# Side-chain chemistry at a minibinder interface with NHP2-like protein 1

The site studied on NHP2-like protein 1, a eukaryotic RNA-binding protein, posed a mixed chemical problem. Its helices exposed nonpolar side chains among acidic, basic and amide groups, with an aromatic-rich tail nearby. A binder had to cover the nonpolar surface without leaving polar groups buried and unpaired.

Target sequence: MTAESDVNPKAYPLADATLTKTILDLVQQAANYKQLRKGANEATKTLNRGIAEFIVMAADAEPLEIILHLPLLCEDKNVPYVFVRSKQALGRACGVSRPVIATSVTIKEGSQLKPQIQSVQMAIERLLNVSVLRSRHKYYFKFYI

Starting design, a 63-residue minibinder with two helices: MLTKEEEIEYLKRLYLELKYSMYLFMEYDPGQSEEDKKEYEEILESAKKKYFKKIEEIKKENE

Computed backbone of the complex, before any changes:
């Protein structure tokens, strides 16, 4: 056990503080523009229906295992996904007074948020692409499974 | 670089991990409708067909 390990390693990729603020600000705006679905059920359905721009999850979900199908679905559907540290912070960004462990920013034609969404999507993909995960699937699998 | 056998095992594990994760999700969240559960079962069937089709393609390359 290490005192330095404060995030479940299965909560990958984890946004740093700067990216987290950018993501949460965008989530709040997406809620205001009705481009946000809140909750793991809604996030799952948007992935299946092909209307998700990207998925945000909370690393402190208890238990975390109840949302781990989302990264797998995102990989299958080629949708960017990222964890932030706090379900309380994600809930506040969603405009609700309860914790939120998963949310989906959805596709909307003509959205004023398109440039911001694209910027976040690229930032998330850089996190995923520079990971050893994609180039070393065997080693990633051993670490997490 | 994965061998063909390692790639087949990887695909099987991906499907099993998705199935396990989806059933945990379905069991834990009491707010799901029967229509939601049906949609989630369809997701699993689609993924099963996709991953096992890839497995069969890899096996044919060995023959």
């Amino acid at each position: 056990m290490t005192a330095e390990s404060d995030v479940n390693p299965k909560a990958y990729p984890l946004a740093d503080a700067t990216l987290t603020k950018t993501i949460l600000d965008l989530v709040q705006q997406a809620a205001n523009y009705k481009q946000l679905r809140k909750g793991a059920n809604e996030a799952t359905k948007t992935l299946n229906r092909g209307i998700a721009e990207f998925i945000v999850m909370a690393a402190d979900a208890e238990p975390l295992e109840i949302i781990l199908h989302l990264p797998l679905l995102c990989e299958d559907k080629n949708v960017p996904y990222v964890f932030v540290r706090s379900k309380q912070a994600l809930g506040r960004a969603c405009g609700v007074s309860r914790p939120v462990i998963a949310t989906s920013v959805t596709i909307k034609e003509g959205s004023q948020l398109k440039p911001q969404i694209q910027s976040v999507q690229m930032a998330i993909e850089r996190l995923l692409n520079v990971s050893v995960l994609r180039s070393r699937h065997k080693y990633y699998f051993k670490f997490y499974i | 670089m994965l061998t063909k056998e390692e790639e087949i095992e990887y695909l099987k594990r991906l499907y099993l991990e998705l199935k396990y994760s989806m059933y945990l999700f379905m069991e834990y969240d009491p707010g799901q409708s029967e229509e939601d559960k049906k949609e989630y079962e369809e997701i699993l069937e689609s993924a099963k067909k996709k991953y096992f089709k890839k497995i069969e393609e890899i096996k044919k390359e060995n023959e």

All structures and changes in binding described here were computed, and none was measured in the laboratory. Each step applied one or more replacements to the binder and was compared with the baseline, the best design up to that point.

## The first helix and the connecting loop

Step 1 combined L2H, R13M and S21E. Binder L2 had rested against target K138 and S21 against target H69, while R13 had no stable partner. After these replacements, the binder was predicted to hold the target far more loosely than the baseline did. No reliable pose emerged, so new contacts could not be assigned. Glutamate may have been too large for the space beside H69, but it was not tested alone.

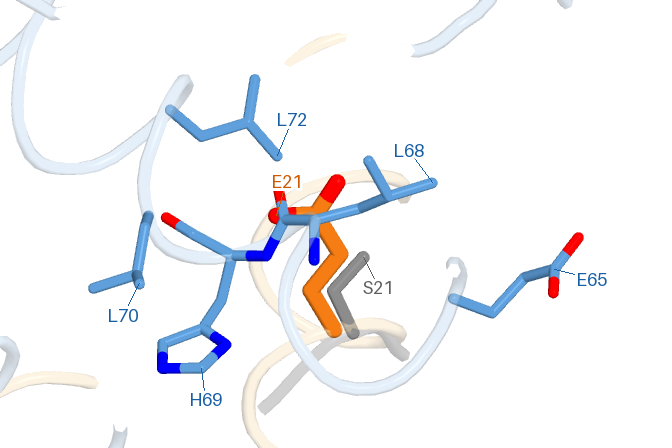
S21E, overlaid on the earlier pose, near target E65, L68, H69 and L72, with the old side chain gray, the new one orange and target residues blue. The close-ups each come from a single predicted structure, whose polar contacts are dashed; the text goes by what most predictions agree on, which may be fewer bonds.

Step 2 introduced Y10M, E17G and F25Y. Y10 had packed against target F141, E17 against L72 and I145, and F25 against A40, N41, T44 and H69. According to the prediction, this set made the binder much worse at holding the target. M10 lay against target H137, and G17 only grazed L72. Y25 hydrogen-bonded to the target's N41 backbone but left T44. Lost packing and the helix-destabilizing tendency of glycine may both have contributed.

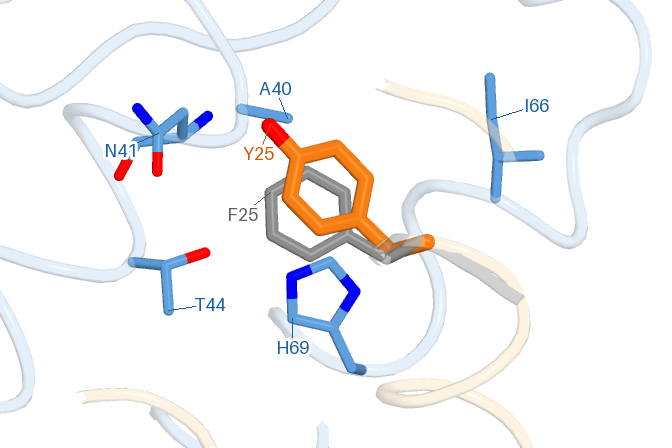
F25Y beside target A40, N41, T44, I66 and H69.

Step 3 tested Q32Y, at a loop glutamine that had packed against and hydrogen-bonded to target N41. Once it was introduced, the modelled interaction weakened. The tyrosine scarcely reached N41, the pose shifted, and binder Y40 lost its bond to the N41 backbone. New bonds from binder S21 to the target backbone apparently did not compensate.

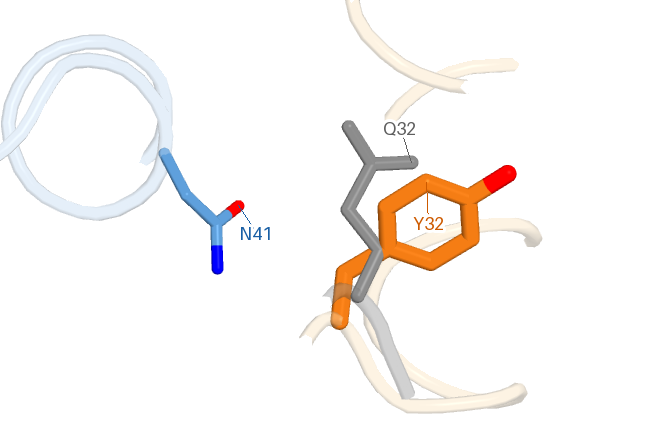
Q32Y beside target N41.

Step 4 tested L14R, where the leucine had only brushed target L72 and F141. After this replacement, the binder was predicted to grip the target more tightly, and the variant became the baseline. In a shifted pose, R14 packed against target L72, hydrogen-bonded to its backbone and formed salt bridges with E75 and D76. Arginine probably suited the spot because its long stem could cover a leucine while its charged tip reached the acids beyond.

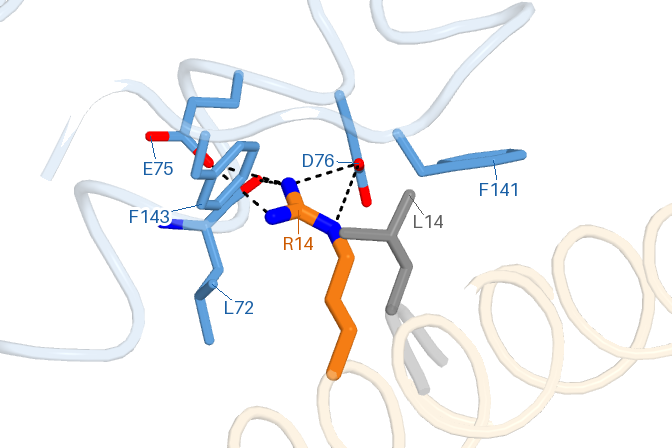
L14R among target L72, E75, D76, F141 and F143.

Step 5 combined M1S, F25T and Y28D. M1 had no stable partner, F25 had contacted target A40, N41 and H69, and Y28 had covered P63 and I66. According to the prediction, the binder became no better or worse at holding the target, and the baseline stood. As the pose shifted, T25 kept the same neighbors and bonded to the target's I66 backbone, while D28 retained only I66. Large aromatic rings therefore seemed dispensable here, although opposing effects could have cancelled.

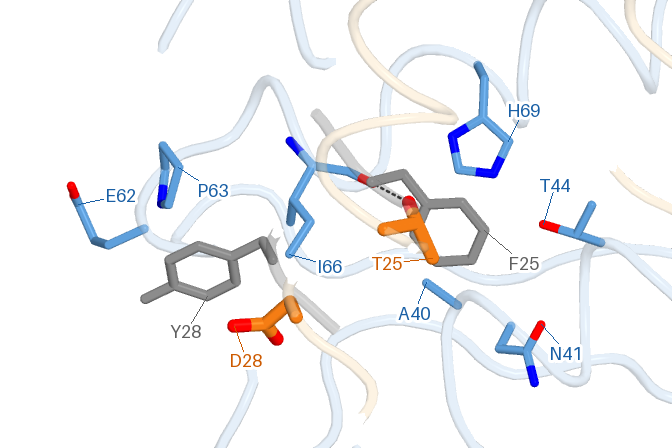
F25T and Y28D near target A40, N41, P63, I66 and H69.

Step 6 tested E17T, at a glutamate that had packed against target L72. Once it was introduced, the computed interaction persisted essentially unaltered, and the replacement was not kept. Threonine also packed against L72, suggesting that this contact did not need a charge.

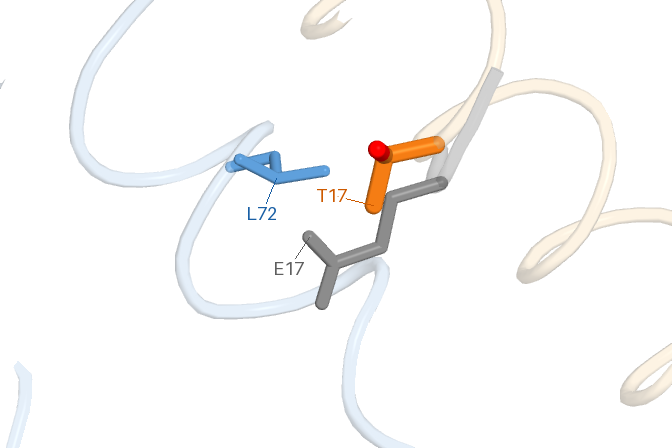
E17T beside target L72.

Step 7 brought E17T and Q32Y together with L44I. E17 had touched target L72 and Q32 had bonded to N41, whereas binder L44 had no stable partner. After these replacements, the binder was expected to hold on more tightly, and all three were carried forward. T17 now reached target F143 and I145 as well as L72, and binder Y20 gained E65 and I145. Y32 only grazed N41, and I44 made no lasting contact. Broader packing on the target's tail may explain the gain. It belonged to the combination, since E17T alone had been neutral, Q32Y alone unfavorable and L44I never isolated.

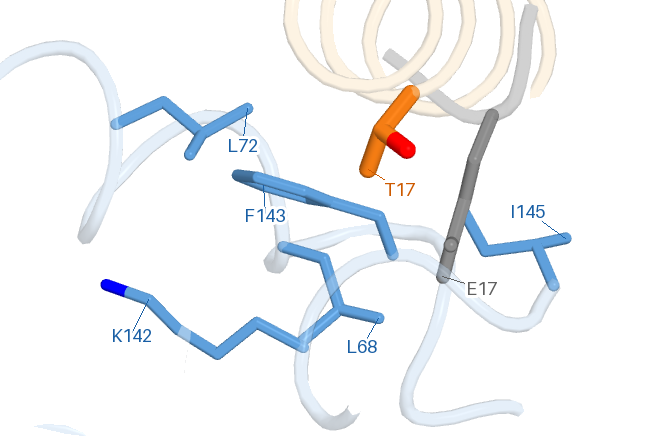
E17T among target L68, L72, F143 and I145.

## The amino terminus and the surface around target H69

Step 8 tested L2M, at a leucine that by then lay against target Y139 and Y140. According to the prediction, the binder held the target about as well as before, so the baseline was retained. M2 had no stable partner, implying that the leucine's contacts had contributed little.

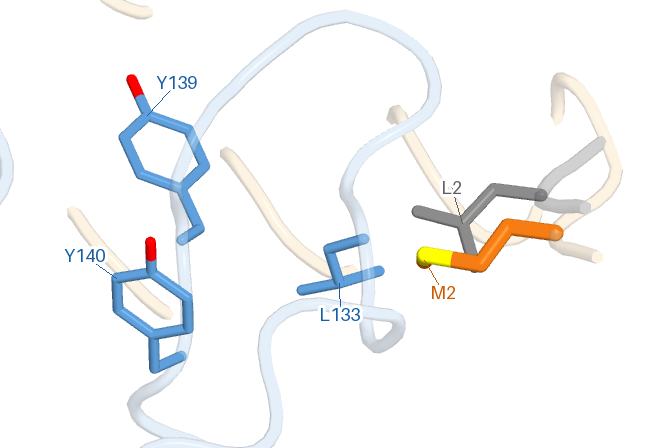
L2M near target L133, Y139 and Y140.

Step 9 combined L2M with F25I and K48R. L2 had touched target Y139 and Y140, F25 had packed against A40, N41 and I66, and binder K48 had no steady contact. Once these were introduced, the predicted interaction strengthened, and the variant became the baseline. I25 packed against target A40, I66 and H69, while M2 and R48 stayed unengaged. Binder S21 gained a bond to the I66 backbone, and the backbone of binder G31 bonded to N41. The more compact isoleucine may have let these groups approach, although its effect was not separated from the others.

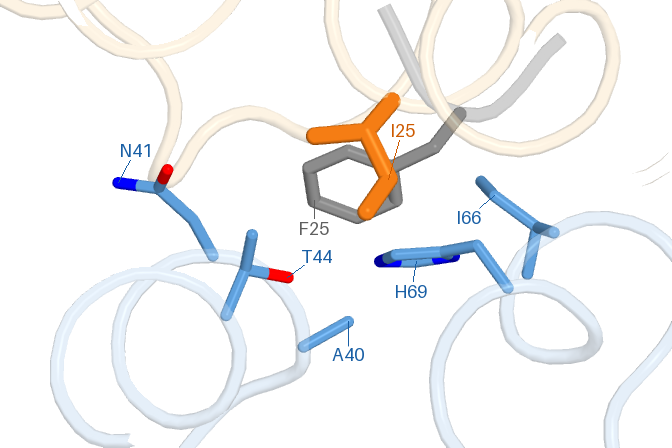
F25I among target A40, N41, T44, I66 and H69.

Step 10 introduced S21D, I25F and D29H. S21 had hydrogen-bonded to target H69 and to the backbone of E65, I66, L68 and H69. I25 had packed against A40, I66 and H69, and D29 had grazed A40 and N41. After these replacements, the modelled hold was far looser. The pose shifted, with F25 against target A40, N41, T44 and H69, and H29 against I66. D21 touched L68 and H69 but made none of the serine's bonds. Aspartate cannot donate hydrogen bonds to backbone carbonyls, a plausible cause that also fitted S21E, though neither acid was tested alone.

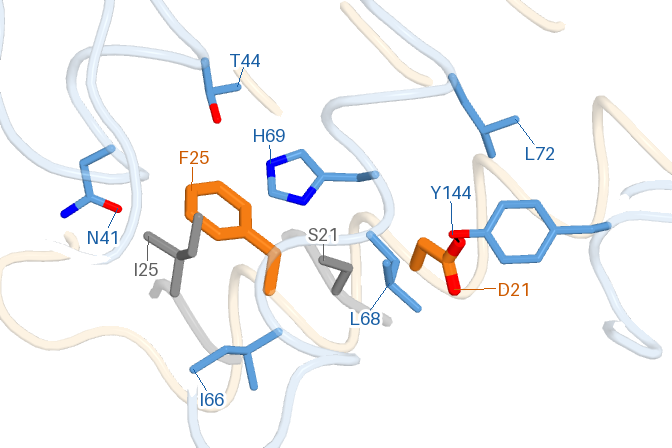
S21D and I25F near target N41, T44, I66, L68 and H69.

## The target's tail and neighboring helix

Step 11 tested E7L, where the glutamate had only skimmed target H137. According to the prediction, it left the binder no better or worse at holding the target, and it was not adopted. L7 found no stable partner, so the position was probably peripheral. Binder T17 and Y20 lost contact with target I145 at no evident cost.

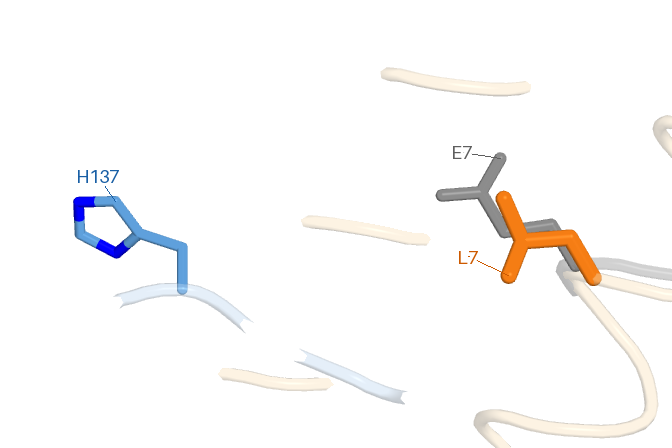
E7L near target H137.

Step 12 combined R13H, Y28H and Y51R. R13 had packed against target Y144 and bonded to the I145 backbone, Y28 had brushed I66, and Y51 had packed against and bonded to D76. Once these were introduced, the predicted interaction stayed about the same, as did the baseline. H13 bonded to target Y140 and touched Y144 and I145, while H28 had no steady contact. R51 packed against L72 and formed a salt bridge with D76 as binder R14 lost its own, suggesting an exchange of partners with little net gain.

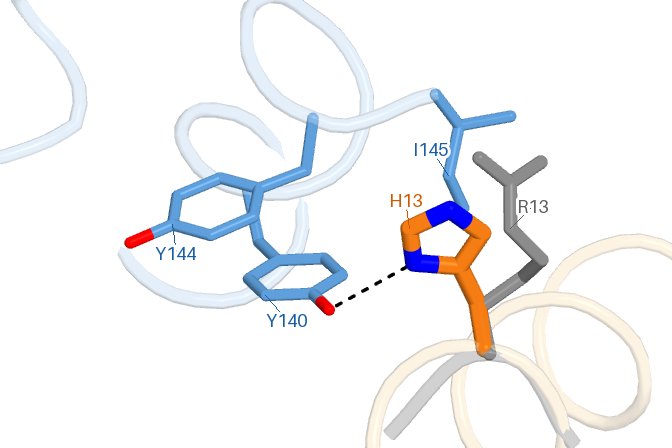
R13H beside target Y140, Y144 and I145.

Step 13 introduced M1Y, L24N and Y51L. M1 had no stable partner, L24 had packed against target E65 and I66, and Y51 had bonded to D76. After these replacements, the binder was predicted to hold on much more loosely. N24 scarcely touched I66, and neither Y1 nor L51 engaged the target. The loss of nonpolar cover on I66, of a polar partner for D76, or of both could have been responsible.

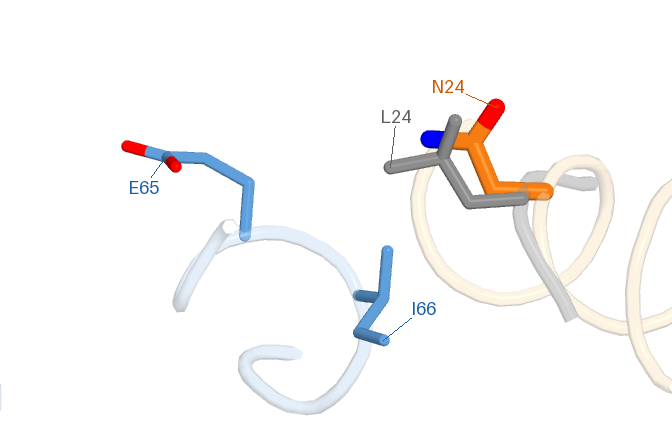
L24N beside target E65 and I66.

Step 14 tested L18E, at a leucine that had packed against target H69, L72 and L73. According to the prediction, it made the binder worse at holding the target. E18 kept H69 and L72 but lost L73 and sat close to the like charge of D76, while binder R14 lost its salt bridge to that residue. Charge repulsion and partial burial of a carboxylate were the likely costs.

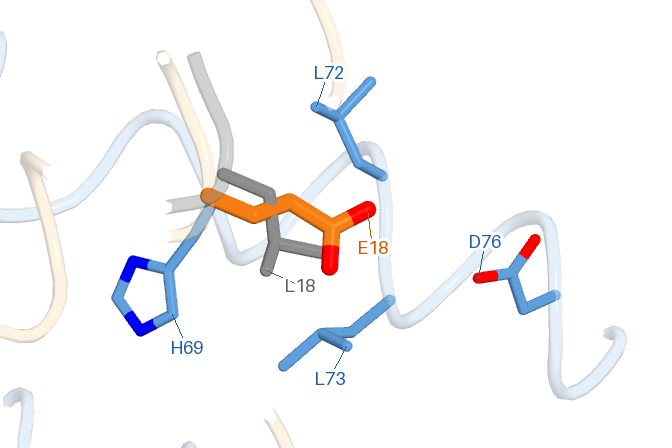
L18E among target H69, L72, L73 and D76.

## Contacts around target N41 to R49

Step 15 tested D36L, at an aspartate in the second helix that had hydrogen-bonded to target N41 and formed a salt bridge with K45. Once it was introduced, the computed interaction weakened. L36 only grazed both residues, and the neighboring bond from binder G31 to N41 disappeared. Leucine offered neither charge nor hydrogen bonding, which probably made it a poor match for this polar patch.

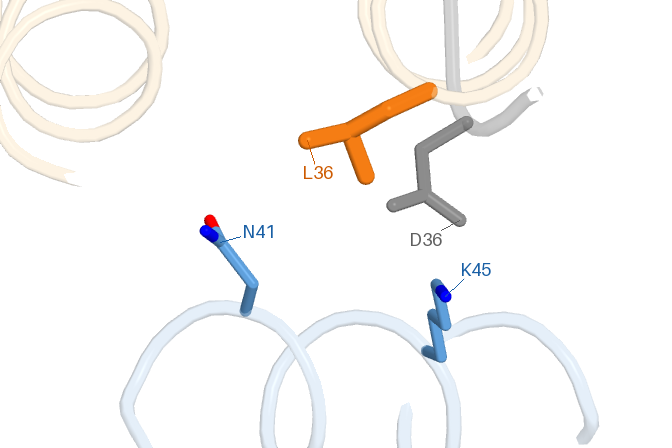
D36L beside target N41 and K45.

Step 16 combined Y10I, R14K and E39N. Y10 had packed against target Y139 and Y144 and bonded to the F141 backbone. R14 had engaged L72, Y139, E75 and D76, while E39 had packed against K45, bonded to N48 and paired with R49. After these replacements, the binder was expected to hold on more loosely. I10 packed against Y144 and I145 without a hydrogen bond. K14 kept its salt bridge to E75 but not D76, and N39 kept only the bond to N48. Each position gave up polar contacts, so the loss could not be assigned to one.

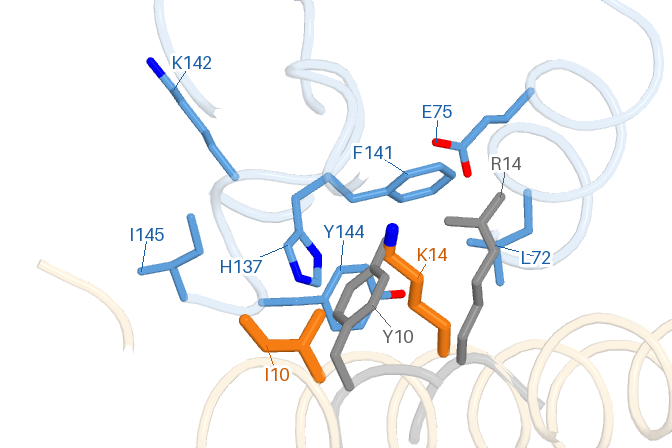
R14K and Y10I near target L72, E75, F141, Y144 and I145.

Step 17 introduced E7Y, L11E and Y32K. E7 and L11 had lightly touched target H137 and Y139, respectively, and Y32 had packed against N41. According to the prediction, the binder became far worse at holding the target. Y7 and E11 had no stable partners, while K32 hydrogen-bonded to N41. Binder L18, S21 and G31 lost contacts with target H69, I66 and N41, respectively, but these changes did not clearly explain so large a decline.

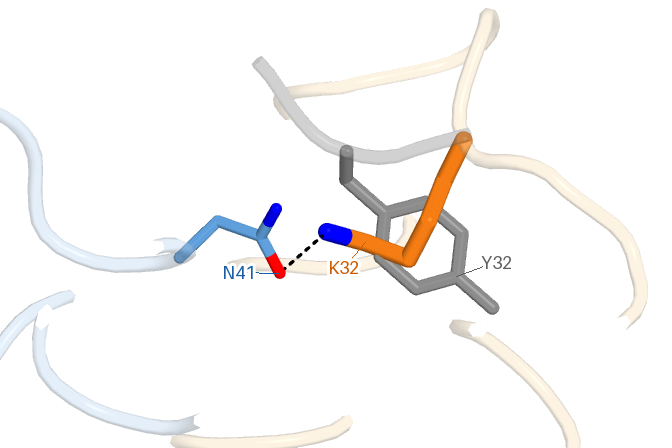
Y32K beside target N41.

Step 18 tested E39H, at the glutamate that had contacted target K45 and N48 and formed a salt bridge with R49. Once it was introduced, the modelled interaction weakened sharply. H39 still bonded to N48 but lost K45 and R49. As with asparagine at this position, the bond to N48 survived without the salt bridge, suggesting that the negative charge mattered.

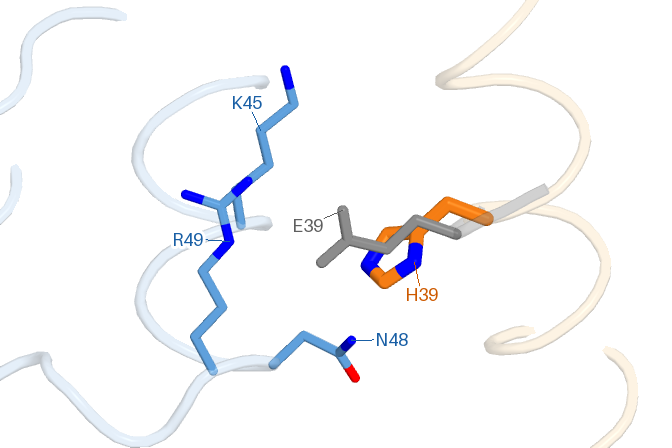
E39H beside target K45, N48 and R49.

## The resulting design and the target's preferences

The best design was the one from step 9, carrying L2M, L14R, E17T, F25I, Q32Y, L44I and K48R. It was predicted to bind far better than the starting design, and its interface was modelled with confidence.

Final sequence: MMTKEEEIEYLKRRYLTLKYSMYLIMEYDPGYSEEDKKEYEEIIESARKKYFKKIEEIKKENE

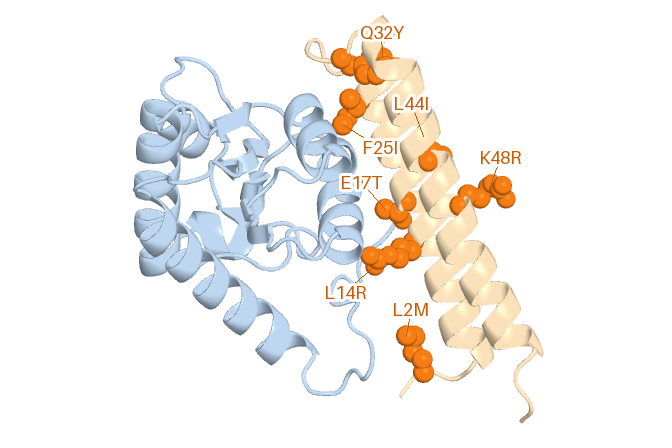
The final complex, with the target pale blue, the binder pale orange and side chains that differ from the start shown as orange spheres.

The predictions favored a nonpolar center flanked by matched charges. The clearest evidence came from single replacements, which supported arginine at binder position 14 facing target E75 and D76, and leucine at 18 against H69, L72 and L73. They also supported aspartate at 36 and glutamate at 39, facing target K45 and R49.

Combined replacements gave more tentative support to a small hydrogen-bond donor at binder position 21, nonpolar side chains at 24 and 25 over target I66, and a polar partner for D76 at 51. Binder Y10, R13 and T17 engaged the target's tail in the final model. Tyrosine at 32 appeared in a favorable design only alongside other changes, while positions 2 and 7 tolerated the single replacements tried.

The predictions argued against an acid at binder position 18, probably also at 21, and against removing the negative charge at 36 or 39.